# A nanobody against a DUF2185 domain

A phenylalanine sits on one strand of our target, a DUF2185 domain-containing protein from Nitrospirota, in a site where hydrophobic side chains are bordered by acidic residues and accessible backbone. The structures and outcomes here were predicted by a model, not measured, and real binding may differ.

The target: MHTWQFKEDRNLAVFCLRSIVKAGAVSLYGSHDSEDGMWQFLDGTEPTEPNAMIISLGEVVDLDPTVVELAGLPPGWYTMRSSRNDEWVFRKTERAGA

The starting nanobody: QVQLVESGGGLVQAGGSLRLSCAASGRLSRNYLVGWFRQAQGKEREFVATILLKLGPTYYTNSVKGRFTISRDDATNTVYLQMNSLKPEDTAIYYCAAARLNNLRLDEYEKGVEYWGQGTQVTVSS

The two are predicted to dock like this:
Amino acid sequence: MHTWQFKEDRNLAVFCLRSIVKAGAVSLYGSHDSEDGMWQFLDGTEPTEPNAMIISLGEVVDLDPTVVELAGLPPGWYTMRSSRNDEWVFRKTERAGA
Amino acid sequence: QVQLVESGGGLVQAGGSLRLSCAASGRLSRNYLVGWFRQAQGKEREFVATILLKLGPTYYTNSVKGRFTISRDDATNTVYLQMNSLKPEDTAIYYCAAARLNNLRLDEYEKGVEYWGQGTQVTVSS
């Protein structure tokens, strides 16, 4: 039994990549935007039009249960790791805005 | 303040095609989804298709996959729904809708909608 730790529901829409969802790429980057609240899960590359995808937060976690560790990621922060077996490192986003 | 204006509805025979347009009168940030709901007479309004303005990923309800295509034109702030292989079951009022991605739950899409159009009728005769 997997314990859901996000405050958001499993069916929340999130930004992800086709490479992660369809082709086995590993989630190596996550963010939770301070201005719009968007959750984003990437493979460490910049998103592109062919690679961008919407899925549910629950689907991201089902593909890789270690993503539940991001439940504590505050808005305005991002996290990264070097591989599936490395620890997530949390950092505050230093954006100047748009 | 954003206003959404639909056009392109009408009467078409089964198997035919229609293209709906939704023009936005204000600027939506790239984290908005713009898409379509429909409501048949006597039924609840249901999600049809949506596109995220950031990079254009799309999401469709199962009954329209392969028949409907949603697209966007950033230069004109317009979202299109190309409807092919139309069936009488597609008869409905089609509403343009805009919502921020972070307000959306994929099983409760309607609750996250911030802006609604007035609707355009699509009638598919047999």
């Amino acid at each position: 039994m997997h314990t859901w730790q996000f405050k958001e529901d499993r069916n929340l829409a999130v930004f992800c990549l086709r490479s992660i969802v369809k082709a086995g790429a590993v989630s190596l980057y996550g963010s939770h935007d301070s201005e719009d609240g968007m959750w984003q899960f990437l493979d460490g590359t910049e998103p592109t039009e062919p690679n961008a995808m919407i899925i549910s937060l629950g689907e991201v976690v089902d593909l890789d249960p270690t993503v539940v560790e991001l439940a504590g990621l505050p808005p305005g922060w991002y996290t990264m790791r070097s591989s599936r077996n490395d620890e997530w490192v949390f950092r505050k986003t230093e954006r100047a805005g748009a | 303040q954003v206003q959404l204006v639909e056009s392109g509805g009408g009467l078409v025979q089964a198997g035919g095609s229609l293209r709906l347009s939704c023009a936005a009168s204000g600027r939506l940030s790239r984290n908005y989804l713009v898409g379509w709901f429909r409501q048949a007479q006597g039924k609840e309004r249901e999600f049809v298709a949506t596109i995220l303005l950031k990079l254009g990923p799309t999401y469709y309800t199962n009954s329209v996959k392969g028949r409907f295509t949603i697209s966007r034109d950033d230069a004109t702030n317009t979202v299109y729904l190309q409807m092919n292989s139309l069936k009488p079951e597609d008869t409905a009022i089609y509403y343009c809708a805009a919502a921020r991605l972070n307000n959306l739950r994929l099983d409760e899409y309607e609750k996250g909608v911030e802006y609604w159009g007035q609707g355009t009728q699509v009638t598919v005769s047999s």

Numbering runs sequentially along each chain, and edits always refer to the binder. At the start, its CDR2 lay over that phenylalanine, the target's Phe15, while CDR3 hydrogen-bonded to the backbone of the target's Asn11, Ala13 and Asp36.

## The hydrophobic patch and its edges

The first variant changed asparagine 31 to serine and leucine 101 to phenylalanine. The asparagine had rested against the target's Asp36, the leucine against Ala13 and Met38. It ranked higher and became the best design so far. Ser31 kept its contact, while Phe101 also reached the target's Val14, Phe15 and Ile54. The ring probably filled the patch better, though the edits were not separated.

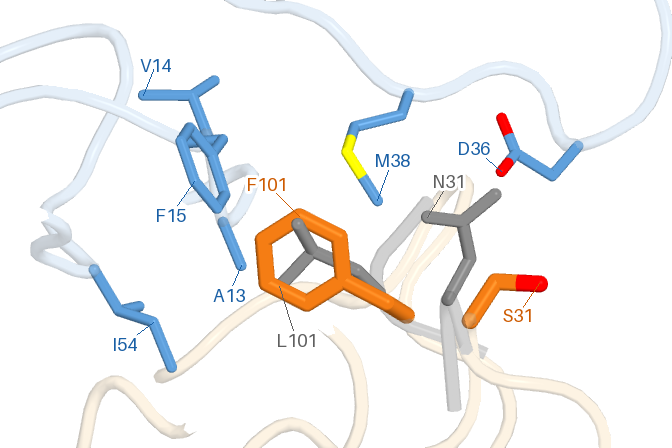
Leucine 101 to phenylalanine and asparagine 31 to serine near the target's Phe15 and Asp36, with old side chains gray, new ones orange and target residues blue. Throughout, dashed lines are the polar contacts of just the one model drawn; the text counts only contacts that most of the models share.

Next came leucine 52 to arginine and leucine 55 to alanine. Both leucines had touched the target's Phe15, and Leu55 also Pro47, Thr48 and Glu49. The variant ranked far lower, with no reliable placement on the target. Adding charge while removing hydrophobic bulk may have undermined CDR2.

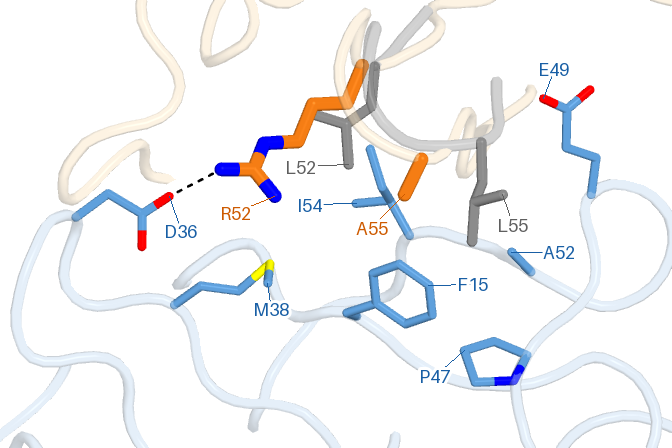
Leucine 52 to arginine and leucine 55 to alanine, with the target's Phe15, Pro47 and Glu49.

Another variant combined leucine 52 to methionine, beside the target's Phe15, with leucine 104 to aspartate and aspartate 107 to leucine, whose old residues hydrogen-bonded to Ala13 and Asn11 respectively. It ranked far lower. Met52 kept its contact, but Asp104 lost the backbone bond, and Leu107 took up contacts resembling those of the binder's Leu106. CDR3 may have slipped out of register.

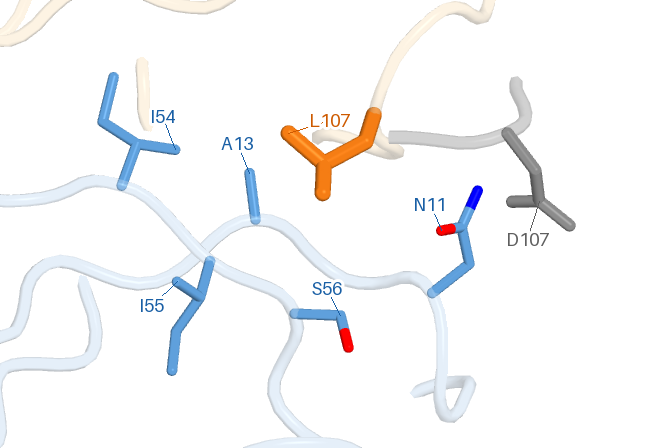
Aspartate 107 to leucine near the target's Asn11 and Ile55, with the old binder laid onto the new pose.

Then came tyrosine 59 to isoleucine, asparagine 102 to serine and glycine 112 to alanine. The tyrosine had grazed the target's Ile54, the asparagine had bonded to Asp36's backbone, and the glycine had no stable contact. This ranked higher, and all three edits were carried forward. Ile59 settled against the target's Ile54, Ser102 kept the bond, and Ala112 stayed clear. Snugger packing may explain the gain.

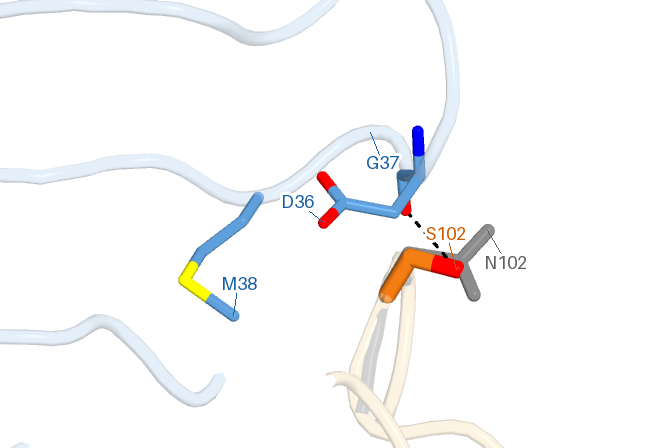
Asparagine 102 to serine beside the target's Asp36, Gly37 and Met38.

## The acidic loops and the strands between them

Arginine 105 to glutamine altered a residue that formed a salt bridge with the target's Asp9. The variant ranked about the same and was not kept. Gln105 bonded to the backbone of the target's Leu12 instead, so the bridge appeared replaceable.

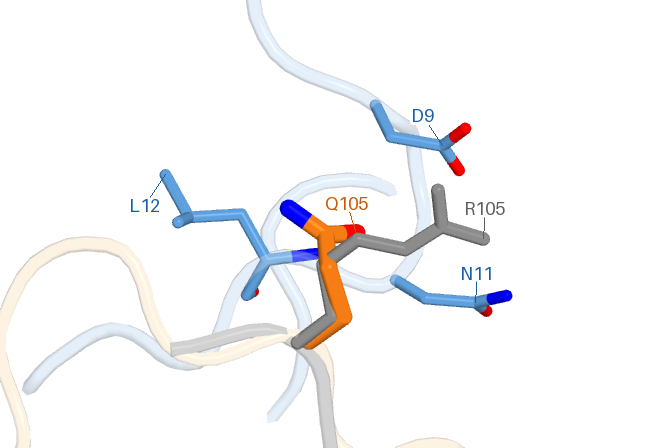
Arginine 105 to glutamine near the target's Asp9, Asn11 and Leu12.

Phenylalanine 101 to valine came with serine 102 to valine. The ring had covered the target's Ala13, Val14, Met38 and Ile54, and the serine had bonded to Asp36's backbone. The pair ranked lower. Val101 reached only Met38 and Val102 lost the bond, and either loss could have mattered.

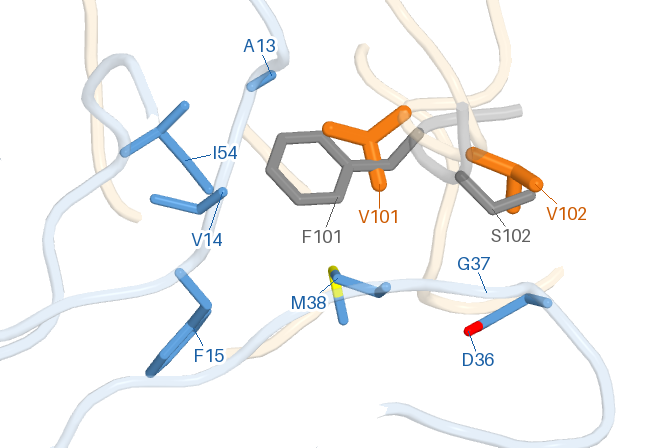
Phenylalanine 101 to valine and serine 102 to valine, with the target's Ala13, Asp36 and Met38.

Leucine 52 to glutamine, lysine 54 to arginine and serine 102 to arginine followed. The leucine and lysine had lain against the target's Phe15, with the lysine bonded to Gln40 and the serine to Asp36. The result ranked far lower. Arg54 gained a salt bridge to Asp36 but left Phe15 and Gln40, Arg102 bonded to the target's Glu35 backbone, and Gln52 stayed on Phe15. The new polar contacts apparently did not repay the disrupted packing.

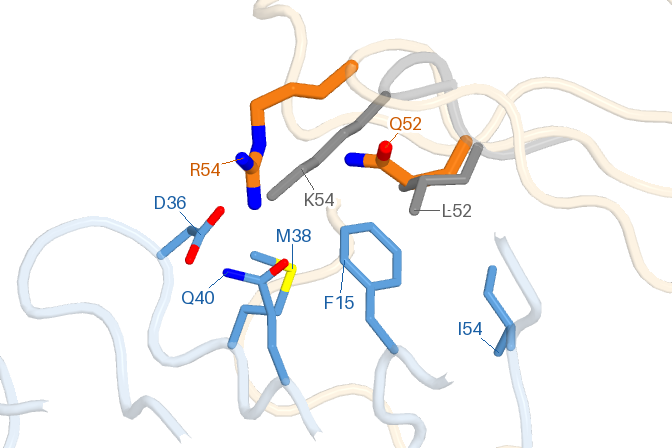
Lysine 54 to arginine and leucine 52 to glutamine, with the target's Phe15, Asp36 and Gln40.

Phenylalanine 101 to aspartate, in the hydrophobic patch, was paired with arginine 105 to histidine, at the bridge to the target's Asp9. This ranked far lower than the best design so far. Asp101 touched only the target's Met38, and His105 lay against Asp9, Asn11 and Leu12 without a bridge. A carboxylate among nonpolar groups was the likelier cost.

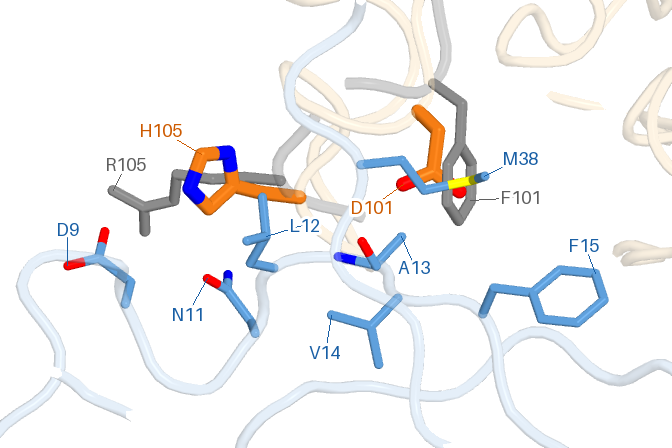
Phenylalanine 101 to aspartate and arginine 105 to histidine, with the target's Asp9, Phe15 and Met38.

The next edits were leucine 55 to isoleucine, phenylalanine 101 to tyrosine and serine 102 to alanine. The old residues had met the target's Pro47 to Glu49 stretch, hydrophobic patch and Asp36 backbone, respectively. Together they ranked lower. The binder's Ile55 moved to the target's Phe15, Tyr101 bonded to Ala13's backbone but left Val14 and Ile54, and Ala102 lost its bond. Modest edits seemed to have shifted both loops.

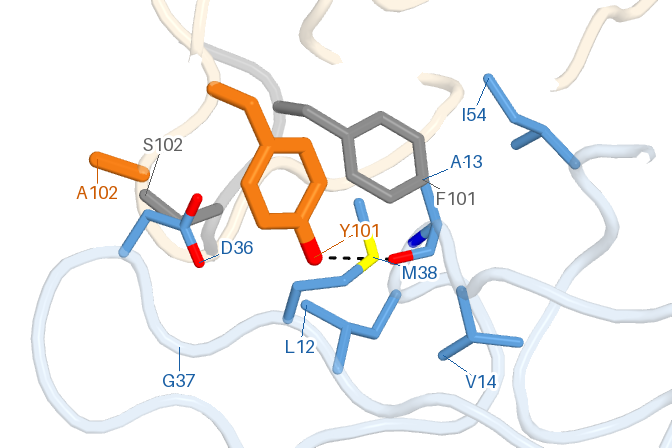
Phenylalanine 101 to tyrosine and serine 102 to alanine, with the target's Ala13, Val14 and Asp36.

Phenylalanine 101 to glutamate, asparagine 103 to threonine and arginine 105 to glycine replaced the ring in the patch, a residue brushing the target's Leu12, and the partner of Asp9. The variant ranked far lower and had no dependable pose. Acid in the patch was again a suspect, as was a looser loop.

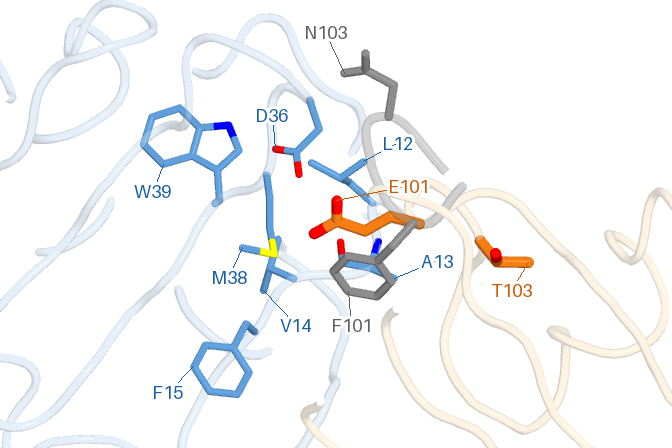
Phenylalanine 101 to glutamate and asparagine 103 to threonine, with the target's Leu12, Phe15 and Met38.

Leucine 104 to alanine shortened a residue that both leaned on the target's Ala13 and bonded to it, backbone to backbone. It ranked higher, becoming the best design so far. The bond remained, while the binder's Arg105 and Leu106 regained contact with the target's Asn11 and Ile55, respectively. Less bulk probably let the loop settle.

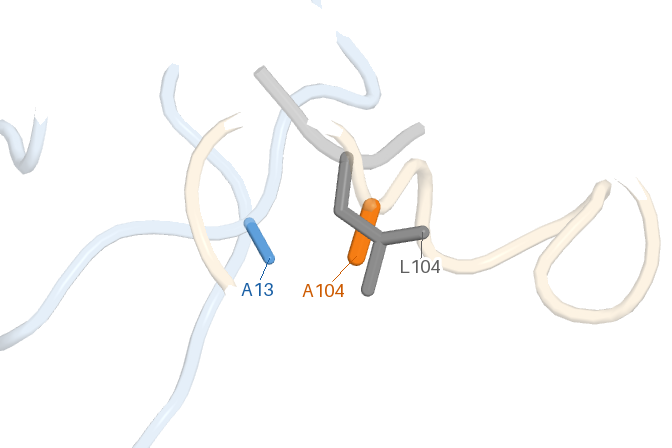
Leucine 104 to alanine beside the target's Ala13.

## The strand from Ala52 to Ser56 and its neighbors

Proline 57 to valine, serine 102 to tyrosine and leucine 106 to phenylalanine came together. The proline had covered the target's Ala52, Met53 and Ile54, the serine had bonded to Asp36, and the leucine had touched Ala13, Ile55 and Ser56. They ranked far lower. Val57 added the target's Phe15 and Phe106 added Ile54, but Tyr102 lost its bond, as did the binder's Lys54 with Gln40. Extra bulk may have displaced the loops.

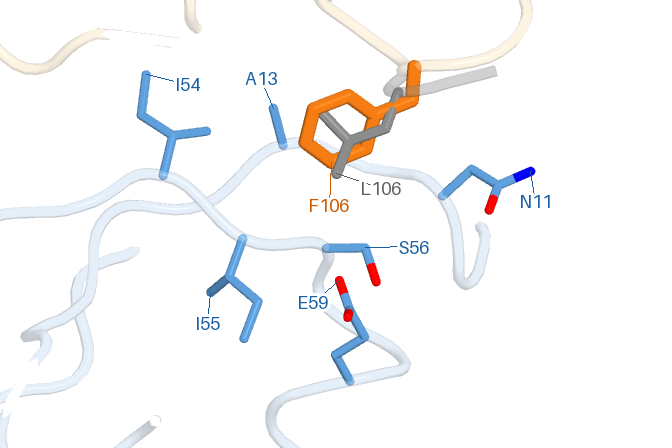
Leucine 106 to phenylalanine near the target's Ala13, Ile54, Ile55 and Ser56.

Proline 57 to tryptophan tested that residue over the target's Ala52 to Ile54 alone. It ranked far lower, and no convincing pose emerged. The large ring probably did not fit, and the loop also lost proline's rigidity.

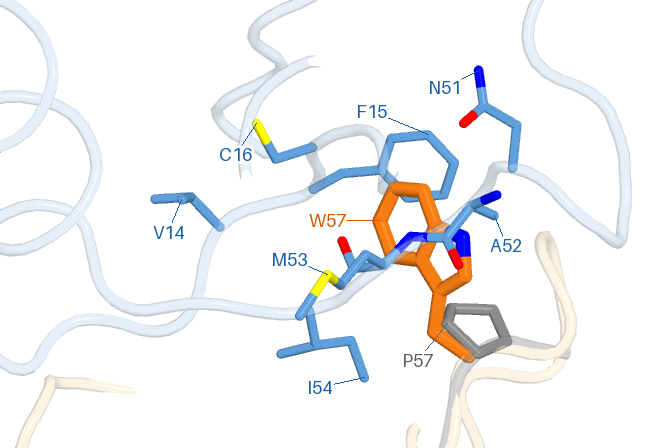
Proline 57 to tryptophan near the target's Ala52 to Ile54, with the variant laid onto the earlier design's pose.

Proline 57 to alanine and isoleucine 59 to valine, both against the target's Ile54, joined arginine 105 to aspartate, opposite Asp9. The combination ranked far lower. Ala57 and Val59 kept their contacts, but Asp105 put a negative charge beside the target's Asp9. Repulsion and a more flexible CDR2 were both plausible causes.

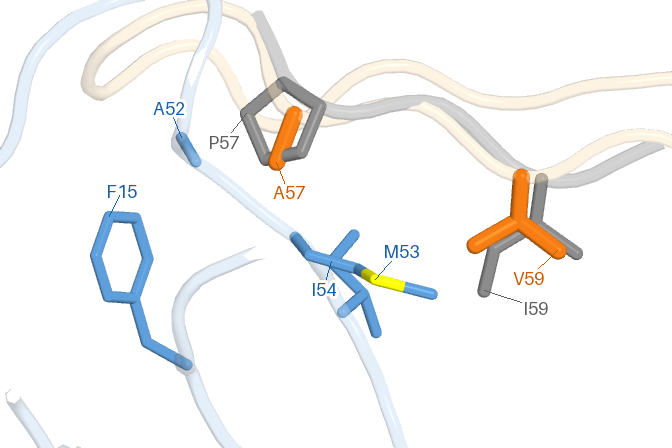
Proline 57 to alanine and isoleucine 59 to valine, with the target's Ala52, Met53 and Ile54.

Leucine 55 to proline and proline 57 to leucine swapped the residues covering the target's Pro47 to Glu49 and Ala52 to Ile54. The swap ranked far lower, leaving the pose uncertain. Moving the proline likely reshaped CDR2.

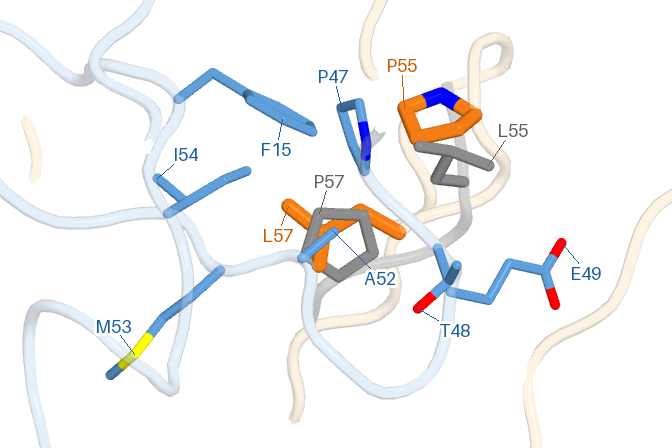
Leucine 55 to proline and proline 57 to leucine, with the target's Pro47, Glu49, Ala52 and Ile54.

## The backbone contacts and the surrounding rim

Serine 102 to isoleucine and arginine 105 to phenylalanine replaced the polar partners of the target's Asp36 and Asp9. This variant ranked far lower. Both new side chains touched those loops, but without the hydrogen bond or salt bridge. Nonpolar bulk seemed ill suited to this acidic rim.

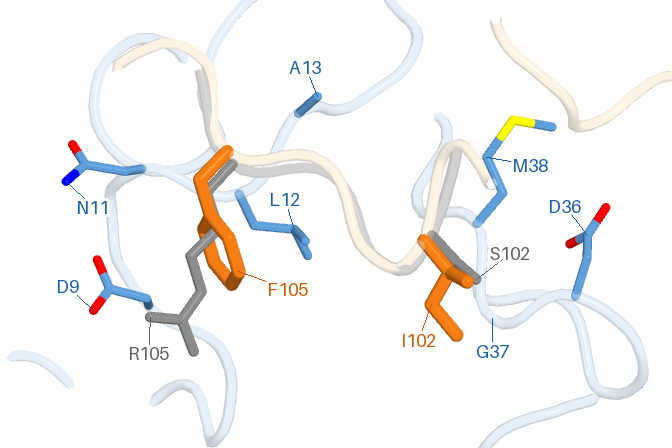
Serine 102 to isoleucine and arginine 105 to phenylalanine, with the target's Asp9, Asp36 and Gly37.

Isoleucine 59 to valine, against the target's Ile54, was then paired with alanine 104 to serine, at the backbone bond to Ala13. The ranking was essentially unchanged, and the best design so far stayed. Both contacts survived, although the binder's Asp107 let go of the target's Asn11. Small, similar replacements appeared tolerable here.

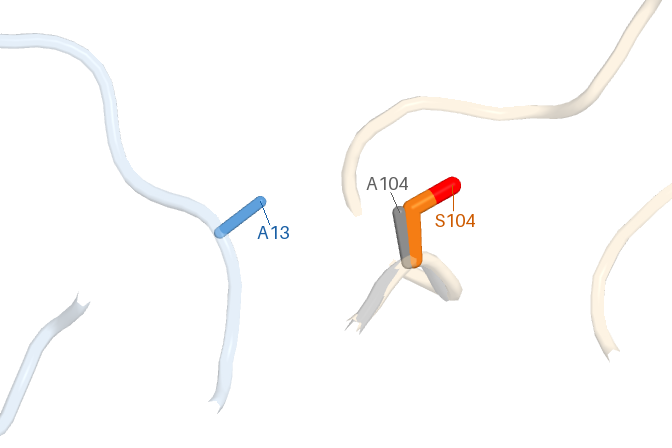
Alanine 104 to serine beside the target's Ala13.

Serine 31 to asparagine and serine 102 to asparagine, both at the target's Asp36, came with alanine 104 to leucine, at Ala13. These starting residues ranked far lower. The hydrogen bonds persisted, but Asn102 left the target's Gly37 and the binder's Leu106 left Ile55. Crowding at 104 would fit the earlier single edit, though the contacts hardly explained so large a drop.

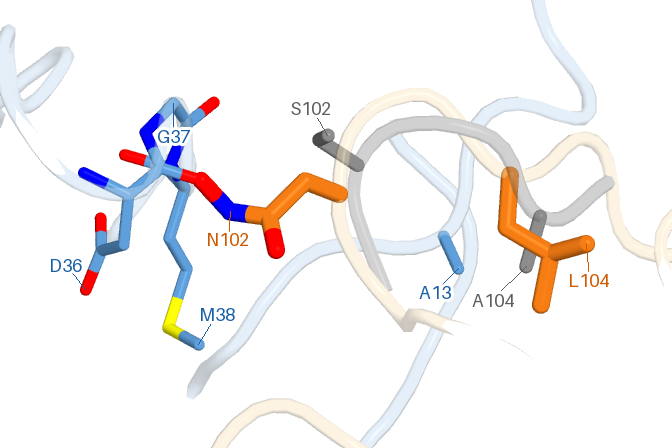
Serine 102 to asparagine and alanine 104 to leucine, with the target's Ala13, Asp36 and Gly37.

Serine 31 to arginine, leucine 52 to arginine and proline 57 to asparagine altered contacts with the target's Asp36, Phe15 and Ala52 to Ile54, respectively. The variant ranked far lower and could not be placed reliably. Polar groups over the hydrophobic surface were a likely cause.

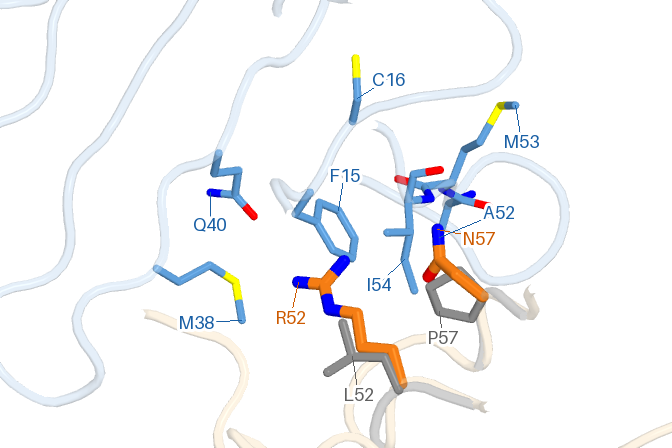
Leucine 52 to arginine and proline 57 to asparagine near the target's Phe15 and Ile54, with the variant laid onto the earlier design's pose.

## What this target wants

The best design overall carried Ser31, Ile59, Phe101, Ser102, Ala104 and Ala112. It ranked far higher than the start, with a confidently predicted interface.

Its sequence: QVQLVESGGGLVQAGGSLRLSCAASGRLSRSYLVGWFRQAQGKEREFVATILLKLGPTIYTNSVKGRFTISRDDATNTVYLQMNSLKPEDTAIYYCAAARFSNARLDEYEKAVEYWGQGTQVTVSS

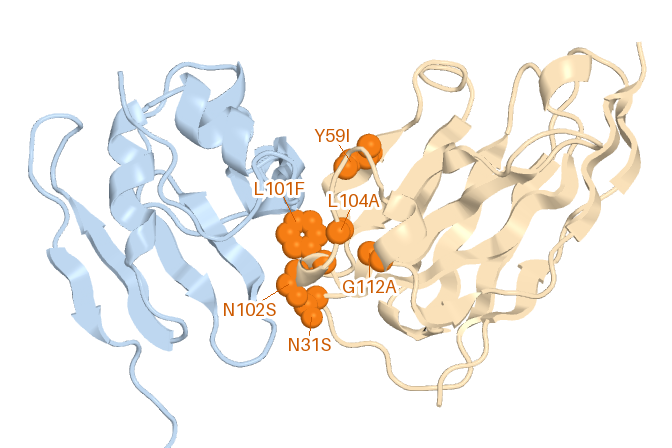
The final complex, with the target pale blue, the binder pale orange and side chains that differ from the start as orange spheres.

The predictions favored phenylalanine at binder position 101, spanning the target's Ala13, Val14, Phe15, Met38 and Ile54. In CDR2 they favored the binder's Leu52, Leu55, Pro57 and an aliphatic residue at 59 for packing, with Lys54 bonded to the target's Gln40. Framework Arg72, never edited, paired with the target's Glu49.

In CDR3 they favored a small hydrogen-bonding residue at 102 and a small one at 104, with the backbones of 104 and Leu106 bonded to the target's Ala13 and Asn11, and the binder's Asp107 nearby. Position 105 accepted arginine or glutamine.

They disfavored charge at 52 or 101, replacing Pro57, bulk at 102 or 104, and acid facing the target's Asp9. Most of these edits came in combinations, so the evidence was cleanest for keeping 104 small and tryptophan out of 57.